Substitutions in a minibinder against a DUF1203 domain-containing protein

The binder covered a surface made mostly of loops, with a few short strand segments, on a DUF1203 domain-containing protein from Arthrodermataceae. Prolines and other nonpolar side chains lay there among charged residues, many of them acidic. All structures and binding outcomes described here were computed, and none was measured in an assay.

Target sequence: MQIIPLPAPVEVNQPSTIRSTITPTFGCAPCRRCLKNAALDEDVLLISYNPFLPENRDTPYSGAGPIFLHANECPWFVDSDDSDLGIPPQFHNRSLTARAYDAGNMMVWSKVVEGAKLMETLEREVFDDLELEVEYVHVHYTGPGCFAFKVIEEDYLMLK

Starting binder sequence: SEEEKLKKEIAELIEFIEGLIGKIDANKALFEETFKGILEDYEEGMPDKKIIKQLKSLAVILKEALPMNEYLKEQRQ

Structure prediction before any mutation:
């Protein structure tokens, strides 16, 4: 399984884009590039983003929603340790909603899971279930419903 | 040997990532900085299996970025 943070580039110059500076009362603003919460006094963008673009948009499930992104460039999250439950620590105590889609971009499985159990649950209930035929999983923050990241199982060497 | 297989996989991943970065227009410098950081960690003694995981992670991000890069170019017309 592989976590895919926000692929670059994204259109940030939309009329609806909001720029904010993080204050003590702002709340959480998790960046989708680095998968870390933006720190105090950092600038963030709130943008409209459709995680089905470009290749998966032919479905009634396709739609845009809000995501935060560091206004200044930050590094992409890359998986660095096999022992860390397979997910950034910031997610461990959060409720997440996972939605699995097939090759026709139809939702075939969904579940609310604790972040610490997400990758174990996806392995056991989604990717190890060969009858389910899942192509990708979208992960959302439960409650606000915002897109967080994508998960696939594919070995990069098996793809052209 | 297992060590020889891991070194070969690392070399293949490096070549693959270099090829993908060569196709990226947007954020190319940031991808190059991320890649350089991984390689510097490897030179400083990070285990072969850990570097392979990081390189695979970057390769997947680059593969997802290519279609989006082309899509956004088309939308700017």
């Amino acid at each position: 399984m592989q976590i895919i943070p926000l692929p670059a580039p994204v259109e940030v110059n939309q009329p609806s884009t909001i720029r904010s500076t993080i204050t003590p009362t702002f709340g959480c603003a998790p960046c989708r590039r680095c998968l870390k919460n933006a720190a105090l006094d950092e600038d963030v963008l709130l943008i409209s983003y459709n995680p089905f673009l470009p290749e998966n948009r032919d479905t009634p499930y396709s739609g845009a929603g809000p995501i935060f992104l560091h206004a200044n460039e930050c590094p992409w999250f890359v998986d660095s340790d096999d022992s860390d439950l397979g997910i950034p620590p910031q997610f461990h105590n959060r409720s997440l909603t996972a939605r699995a889609y097939d090759a026709g971009n139809m939702m075939v499985w969904s579940k609310v899971v604790e972040g610490a159990k997400l990758m174990e649950t996806l392995e056991r209930e989604v990717f190890d279930d060969l009858e389910l035929e899942v192509e990708y999983v979208h992960v959302h923050y439960t409650g606000p419903g915002c897109f967080a990241f994508k998960v696939i199982e594919e070995d990069y060497l098996m793809l052209k | 040997s297992e060590e020889e297989k891991l070194k070969k996989e690392i070399a293949e991943l490096i070549e693959f990532i270099e090829g993908l970065i060569g196709k990226i227009d947007a954020n190319k410098a940031l991808f190059e900085e991320t890649f350089k950081g991984i390689l510097e960690d490897y030179e400083e003694g990070m285990p072969d299996k850990k570097i392979i995981k990081q390189l695979k992670s970057l390769a997947v991000i680059l593969k997802e970025a290519l279609p989006m890069n082309e899509y956004l170019k088309e939308q700017r017309q």

The 77-residue binder met the target through its second and third helices and the loop preceding the second. Each variant was built on the baseline, meaning the best design up to that point, and compared with it. Substitutions always refer to the binder.

(1) With Lys56Arg, Glu64Arg and Leu72Arg, the modelled complex seemed more loosely bound. In helix 3, Glu64 had formed a salt bridge with target Lys150, whereas Arg64 put a like charge beside it, a plausible cause of the decline. Arg56 lost the packing on target Tyr156. Arg72 gained a salt bridge with target Glu11 but left Val10.

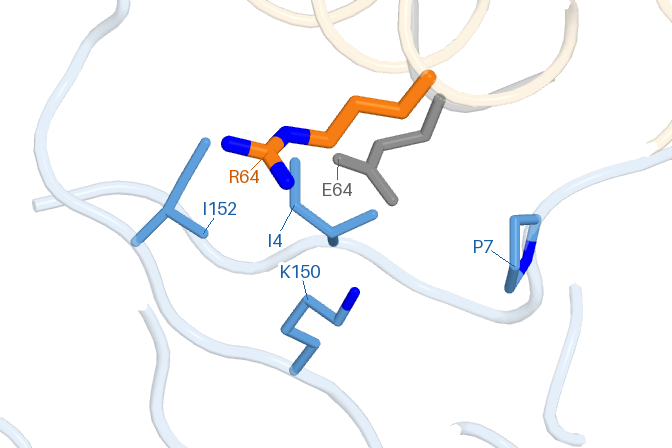
Glu64Arg beside target Ile4, Pro7, Lys150 and Ile152, with the old side chain gray, the new one orange and target residues blue. In every panel, a dashed line is a polar contact in that particular model; the text goes by what most predictions agree on, which may be fewer bonds.

(2) For Leu13Phe, Phe31Tyr and Ser57Asp, predicted affinity was severely compromised, and the binder could not be placed reliably. Leu13 had made no steady contact, and Phe31 had rested on target Trp76. Ser57 had hydrogen-bonded to the backbone of target Asp79, so an aspartate there may have been repelled, although its effect was not isolated.

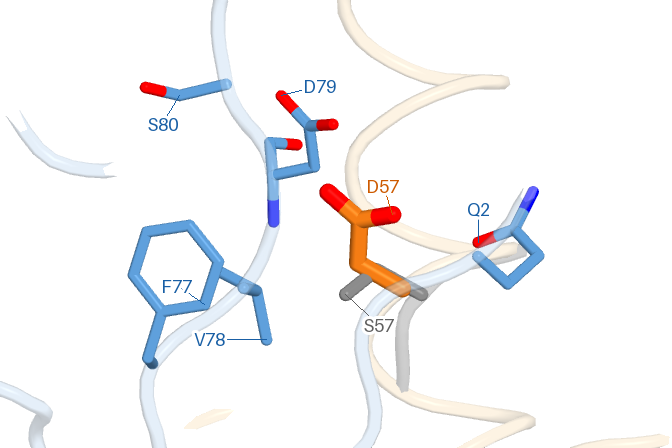
Ser57Asp, overlaid on the earlier design's pose, near target Gln2, Val78 and Asp79.

(3) Against the baseline, the Phe16Met and Ile61Phe variant ranked lower for predicted binding. Met16 reached target Leu159. Phe61 kept the isoleucine's contacts with target Pro5 and Trp76 and added Ile4, Leu6 and Pro7. However, binder Lys53 and Ser57 lost packing on target Asp79 and Val78, respectively, suggesting that the bulkier ring displaced part of helix 3.

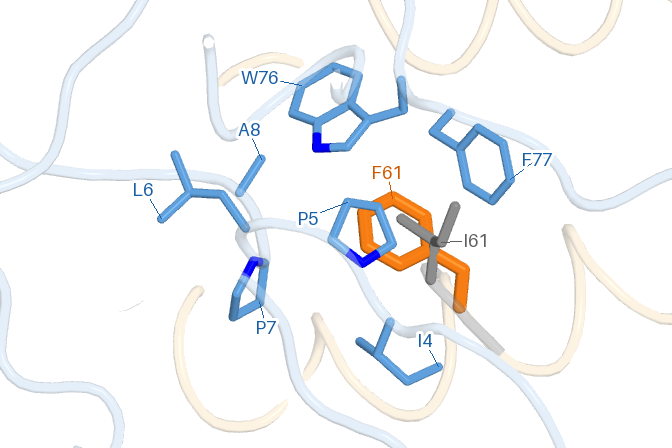
Ile61Phe among target Ile4, Pro5, Leu6, Pro7 and Trp76.

(4) Thr34Ile and Tyr71Ala were examined next, and the prediction was greatly reduced binding, with no dependable pose. Thr34 had only grazed target Pro75, Trp76 and Val78. Tyr71 had lain against target Leu53 and Pro54, a nonpolar patch that alanine was probably too short to cover.

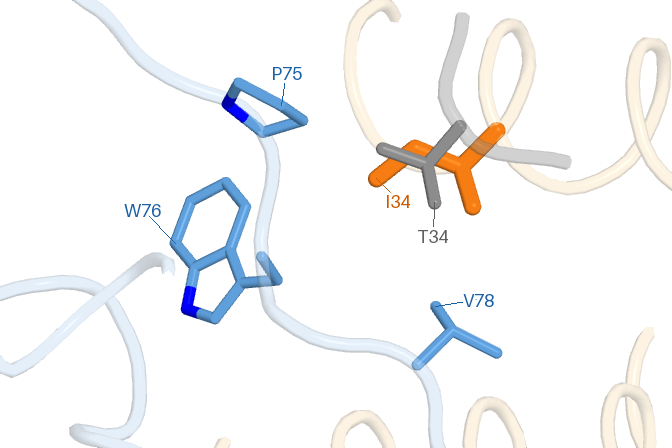
Thr34Ile near target Pro75, Trp76 and Val78.

(5) With Ile38Arg and Gln54Glu on the binder, computed affinity roughly matched the baseline. Arg38 packed on target Val78 as isoleucine had, presumably through its aliphatic stem. Glu54 settled against target Val78 and Ser80, which glutamine had only brushed. Both positions appeared to tolerate charge, but neither substitution was retained.

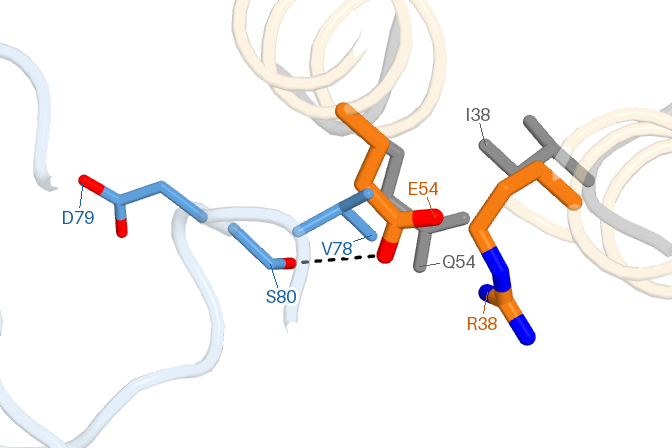
Gln54Glu and Ile38Arg beside target Val78, Asp79 and Ser80.

(6) With Ala59Val, Met68Pro and Tyr71Ala, the complex seemed far more loosely bound in the prediction, and its arrangement was uncertain. Ala59 had lacked a steady contact, but Met68 and Tyr71 had together covered target Leu53 and Pro54. Proline probably also distorted helix 3. The recurrence of Tyr71Ala from variant 4 suggested, without proving, that the ring mattered.

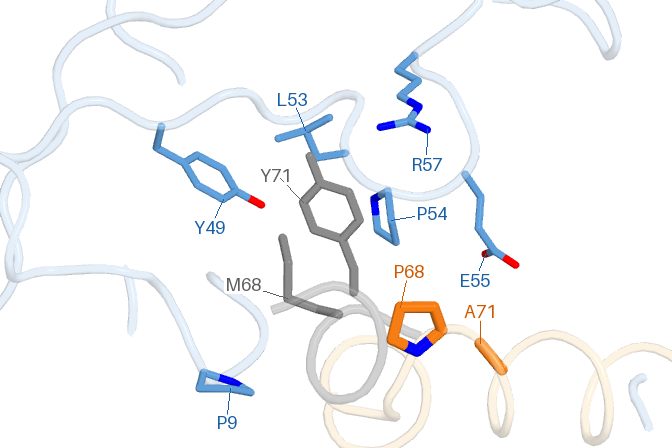
Met68Pro and Tyr71Ala, overlaid on the earlier design's pose, near target Pro9, Leu53 and Pro54.

(7) For Phe16Met, Gln54His and Lys63Phe, expected affinity was heavily compromised, and no convincing pose emerged. Phe16 and Lys63 had not steadily touched the target, and Gln54 had only skimmed target Val78, Asp79 and Ser80. The contacts did not explain so large a loss.

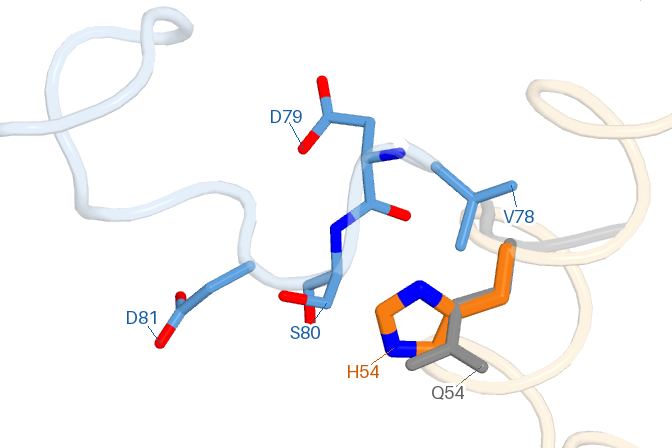
Gln54His, overlaid on the earlier design's pose, near target Val78, Asp79 and Ser80.

(8) Benchmarked against the baseline, the Ala65Ser and Leu72Tyr variant ranked higher for predicted binding. Ala65 had scarcely reached the target, whereas Ser65 hydrogen-bonded to the backbone of target Ala8. A small hydroxyl group plausibly suited this exposed stretch of main chain. Tyr72 kept the packing on target Pro9 and Val10 and extended it to Glu11, although binder Arg76 lost its salt bridge to that residue. Both substitutions were carried forward.

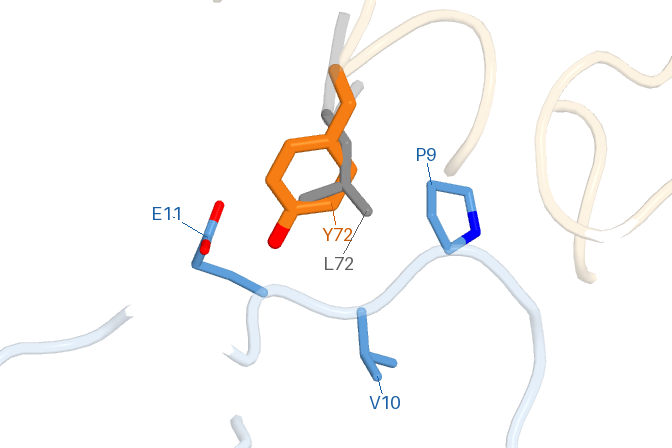
Leu72Tyr alongside target Pro9, Val10 and Glu11.

(9) Leu30Tyr, Phe31Met and Lys50His together drew a prediction of much weaker binding. In helix 2, Tyr30 lost the leucine's contact with target Cys74, and Met31 kept target Trp76 but lost Ala8. His50 lay on target Asp81 instead of Asp82. Binder Asn27 and Asn69 also lost hydrogen bonds to the target. A poorer fit around target Trp76 was one possible explanation.

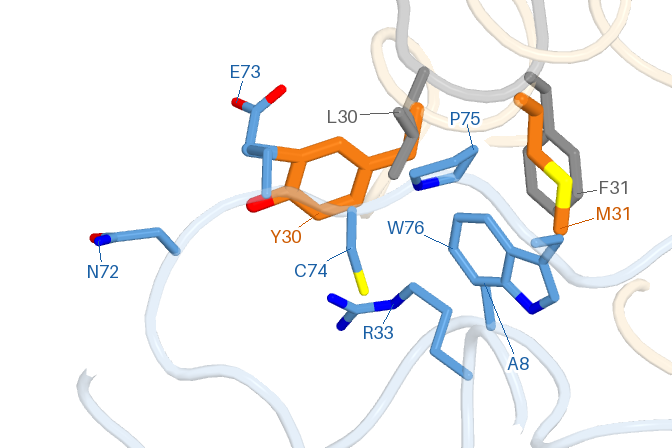
Leu30Tyr and Phe31Met around target Ala8, Glu73, Cys74 and Trp76.

(10) With Leu30Glu, Val60Ile and Met68Phe, computed affinity decreased. Glu30 formed a salt bridge with target Arg33, but sat near the like charge of Glu73 and left Cys74. Ile60 exchanged target Tyr156 for Gln2. Phe68 stayed on target Pro7, Leu53 and Pro54 but not Pro9, and the rigid ring may have fitted less well than flexible methionine.

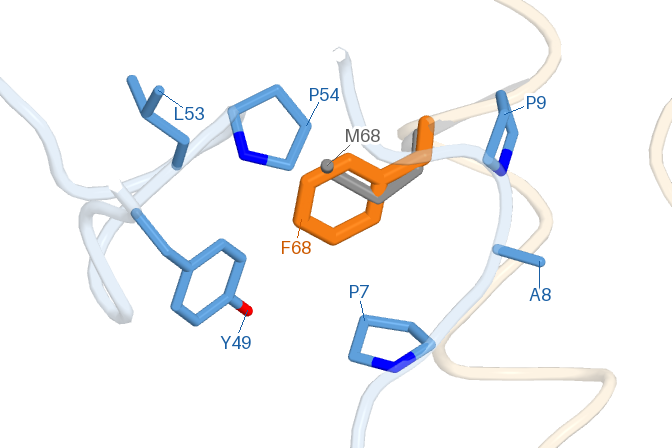
Met68Phe among target Pro7, Pro9, Leu53 and Pro54.

(11) With Asn27Leu, Val60Ile and Pro67Lys, the modelled complex seemed more tightly bound. Leu27, in the loop, traded a hydrogen bond to target Glu73 for packing on it, while staying on Ala8 and Trp76. Ile60 kept target Ile4, Ile152 and Tyr156, gaining Gln2 and losing Leu157. Lys67 added a salt bridge with target Glu55, and removing the proline may have steadied helix 3. All three entered the baseline. Val60Ile had also been part of variant 10, so its own contribution remained unclear.

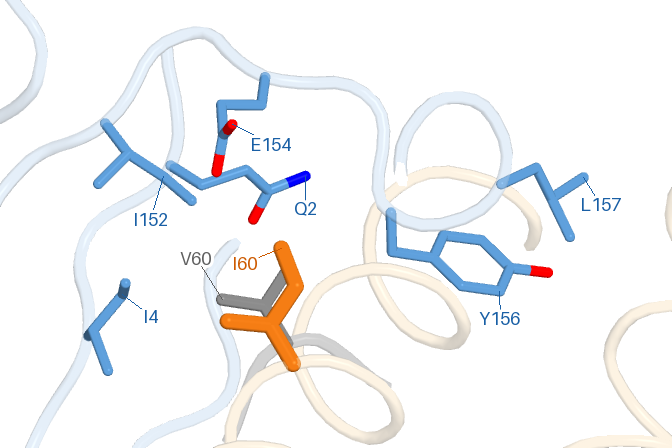
Val60Ile against target Gln2, Ile4, Ile152 and Tyr156.

(12) For Ile38Leu, Ile61Asp and Gln77Ala, predicted affinity was sharply compromised. Leu38 still packed on target Val78, and position 77 made no steady contact before or after. Asp61 remained against target Pro5 and Trp76, where shielding a carboxylate from water was probably costly. Binder Leu27 and Leu30 also came away from target Glu73.

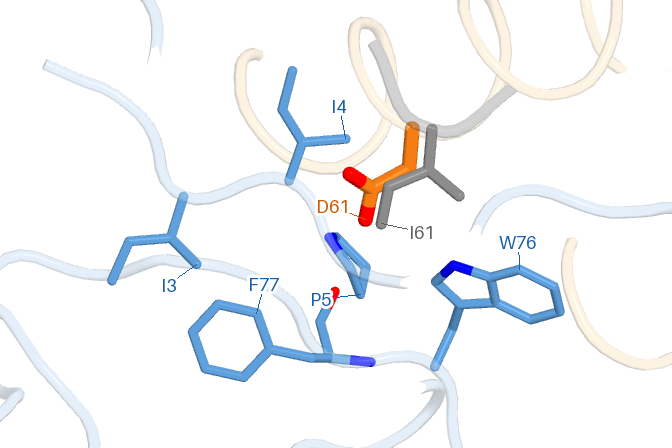
Ile61Asp near target Ile4, Pro5 and Trp76.

(13) Compared with the baseline, the Leu30Glu, Lys53Asn and Lys67Arg variant ranked far lower for predicted binding and had no trustworthy pose. Leu30 had packed on target Glu73, Cys74 and Trp76. Lys53 had hydrogen-bonded to the backbone of target Met1 and lain along Asp79, Ser80 and Asp81, an acidic stretch suited to its charge. Arginine could in principle have kept the Lys67 salt bridge with target Glu55. Because variant 10 had held its pose with Glu30, that substitution might not have accounted for the whole loss.

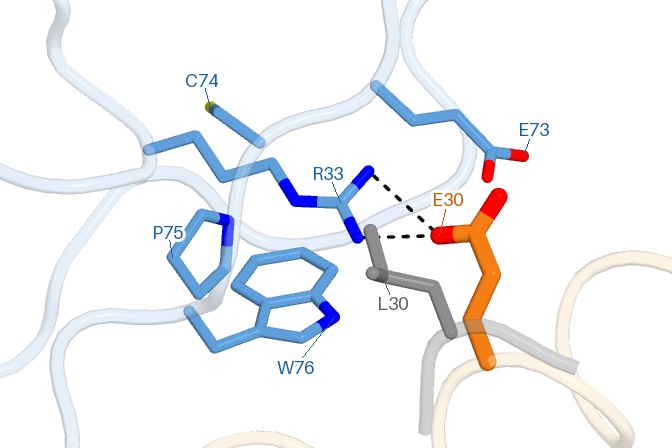
Leu30Glu near target Arg33, Glu73, Cys74 and Trp76.

(14) Glu40Lys, Ser57Thr and Asn69Glu were assessed together, and the prediction was enhanced binding. Thr57 stayed on target Val78 and hydrogen-bonded to Gln2 in place of the Asp79 backbone. Its hydroxyl and methyl groups plausibly suited this partly polar site. Glu69 packed on target Pro9, which asparagine had only grazed. Position 40 made no steady contact in either form, though lysine may have complemented the acidic target from a distance. All three were carried forward.

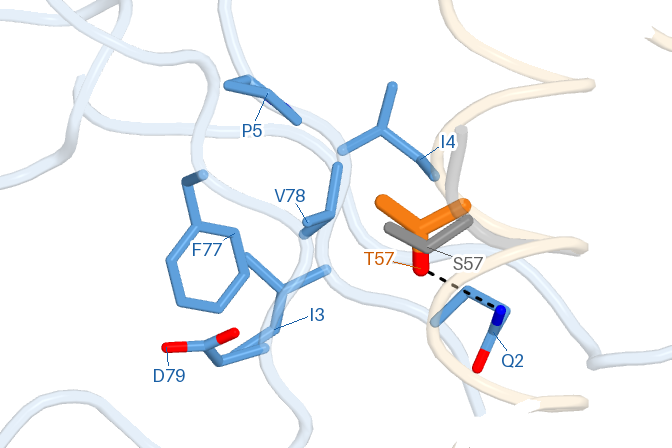
Ser57Thr beside target Gln2, Val78 and Asp79.

(15) With Met68Phe and Tyr72Lys on the binder, expected affinity fell below the baseline. Phe68 kept target Leu53 and Pro54 but lost Pro7. Lys72 formed a salt bridge with target Glu11 and gave up the packing on Pro9. As in variant 10, phenylalanine at position 68 accompanied thinner coverage of the target's prolines, which may have contributed.

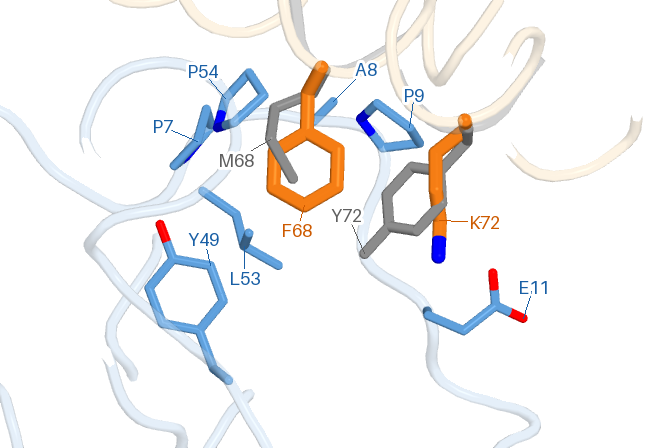
Met68Phe and Tyr72Lys near target Pro7, Pro9, Glu11, Leu53 and Pro54.

(16) With Lys56Ile, Tyr72Ser and Arg76Lys, the modelled complex seemed about as tightly bound as the baseline. Ile56 packed on target Gln2 and Leu159, which lysine had only brushed. Ser72 left target Glu11 and hardly reached Pro9, while position 76 remained without a steady contact. Either new contacts offset the missing ring, or Tyr72 contributed little. The substitutions were not retained.

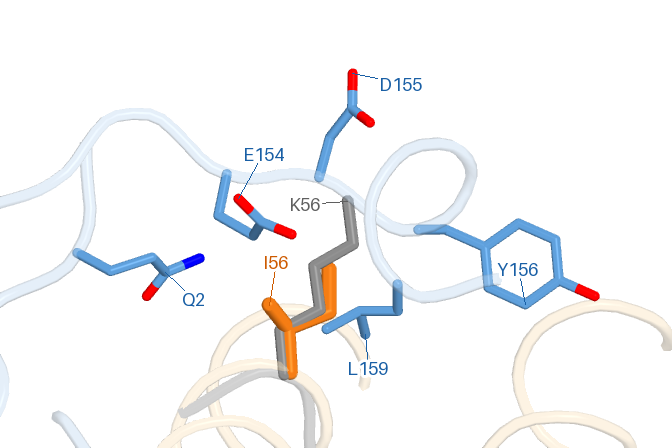
Lys56Ile near target Gln2, Glu154 and Leu159.

The best design overall was variant 14, which ranked far above the starting binder for predicted binding and had a confidently modelled interface. It carried Asn27Leu, Glu40Lys, Ser57Thr, Val60Ile, Ala65Ser, Pro67Lys, Asn69Glu and Leu72Tyr.

Final binder sequence: SEEEKLKKEIAELIEFIEGLIGKIDALKALFEETFKGILKDYEEGMPDKKIIKQLKTLAIILKESLKMEEYYKEQRQ

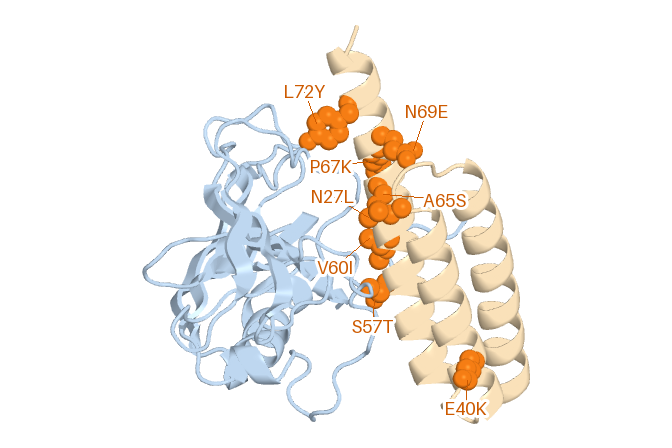
The whole final complex, with the target pale blue, the binder pale orange and side chains that differ from the start as orange spheres.

Because substitutions were always made in groups, the preferences at individual positions remained inferences. The predictions favored nonpolar cover for three areas of the target. Binder Leu27, Leu30, Phe31 and Ile61 surrounded target Trp76, binder Ile60 lay on target Ile4 and Ile152, and binder Met68 and Tyr71 covered target Leu53 and Pro54. They also favored small hydroxyl side chains at binder positions 57 and 65, bonding to target Gln2 and the Ala8 backbone, and complementary charges, with binder Glu64 facing target Lys150 and binder Lys67 facing target Glu55. Binder positions 38, 56 and 72 appeared more permissive, although both variants with a positive charge at 72 ranked lower.

The predictions disfavored acidic side chains at binder positions 30, 57 and 61, a positive charge at 64, aromatic rings at 30, 61 and 68, proline at 68 and truncation of Tyr71. Overall, they favored side chains that fitted the target's tryptophan and prolines without excess bulk, and charges placed clear of like charges.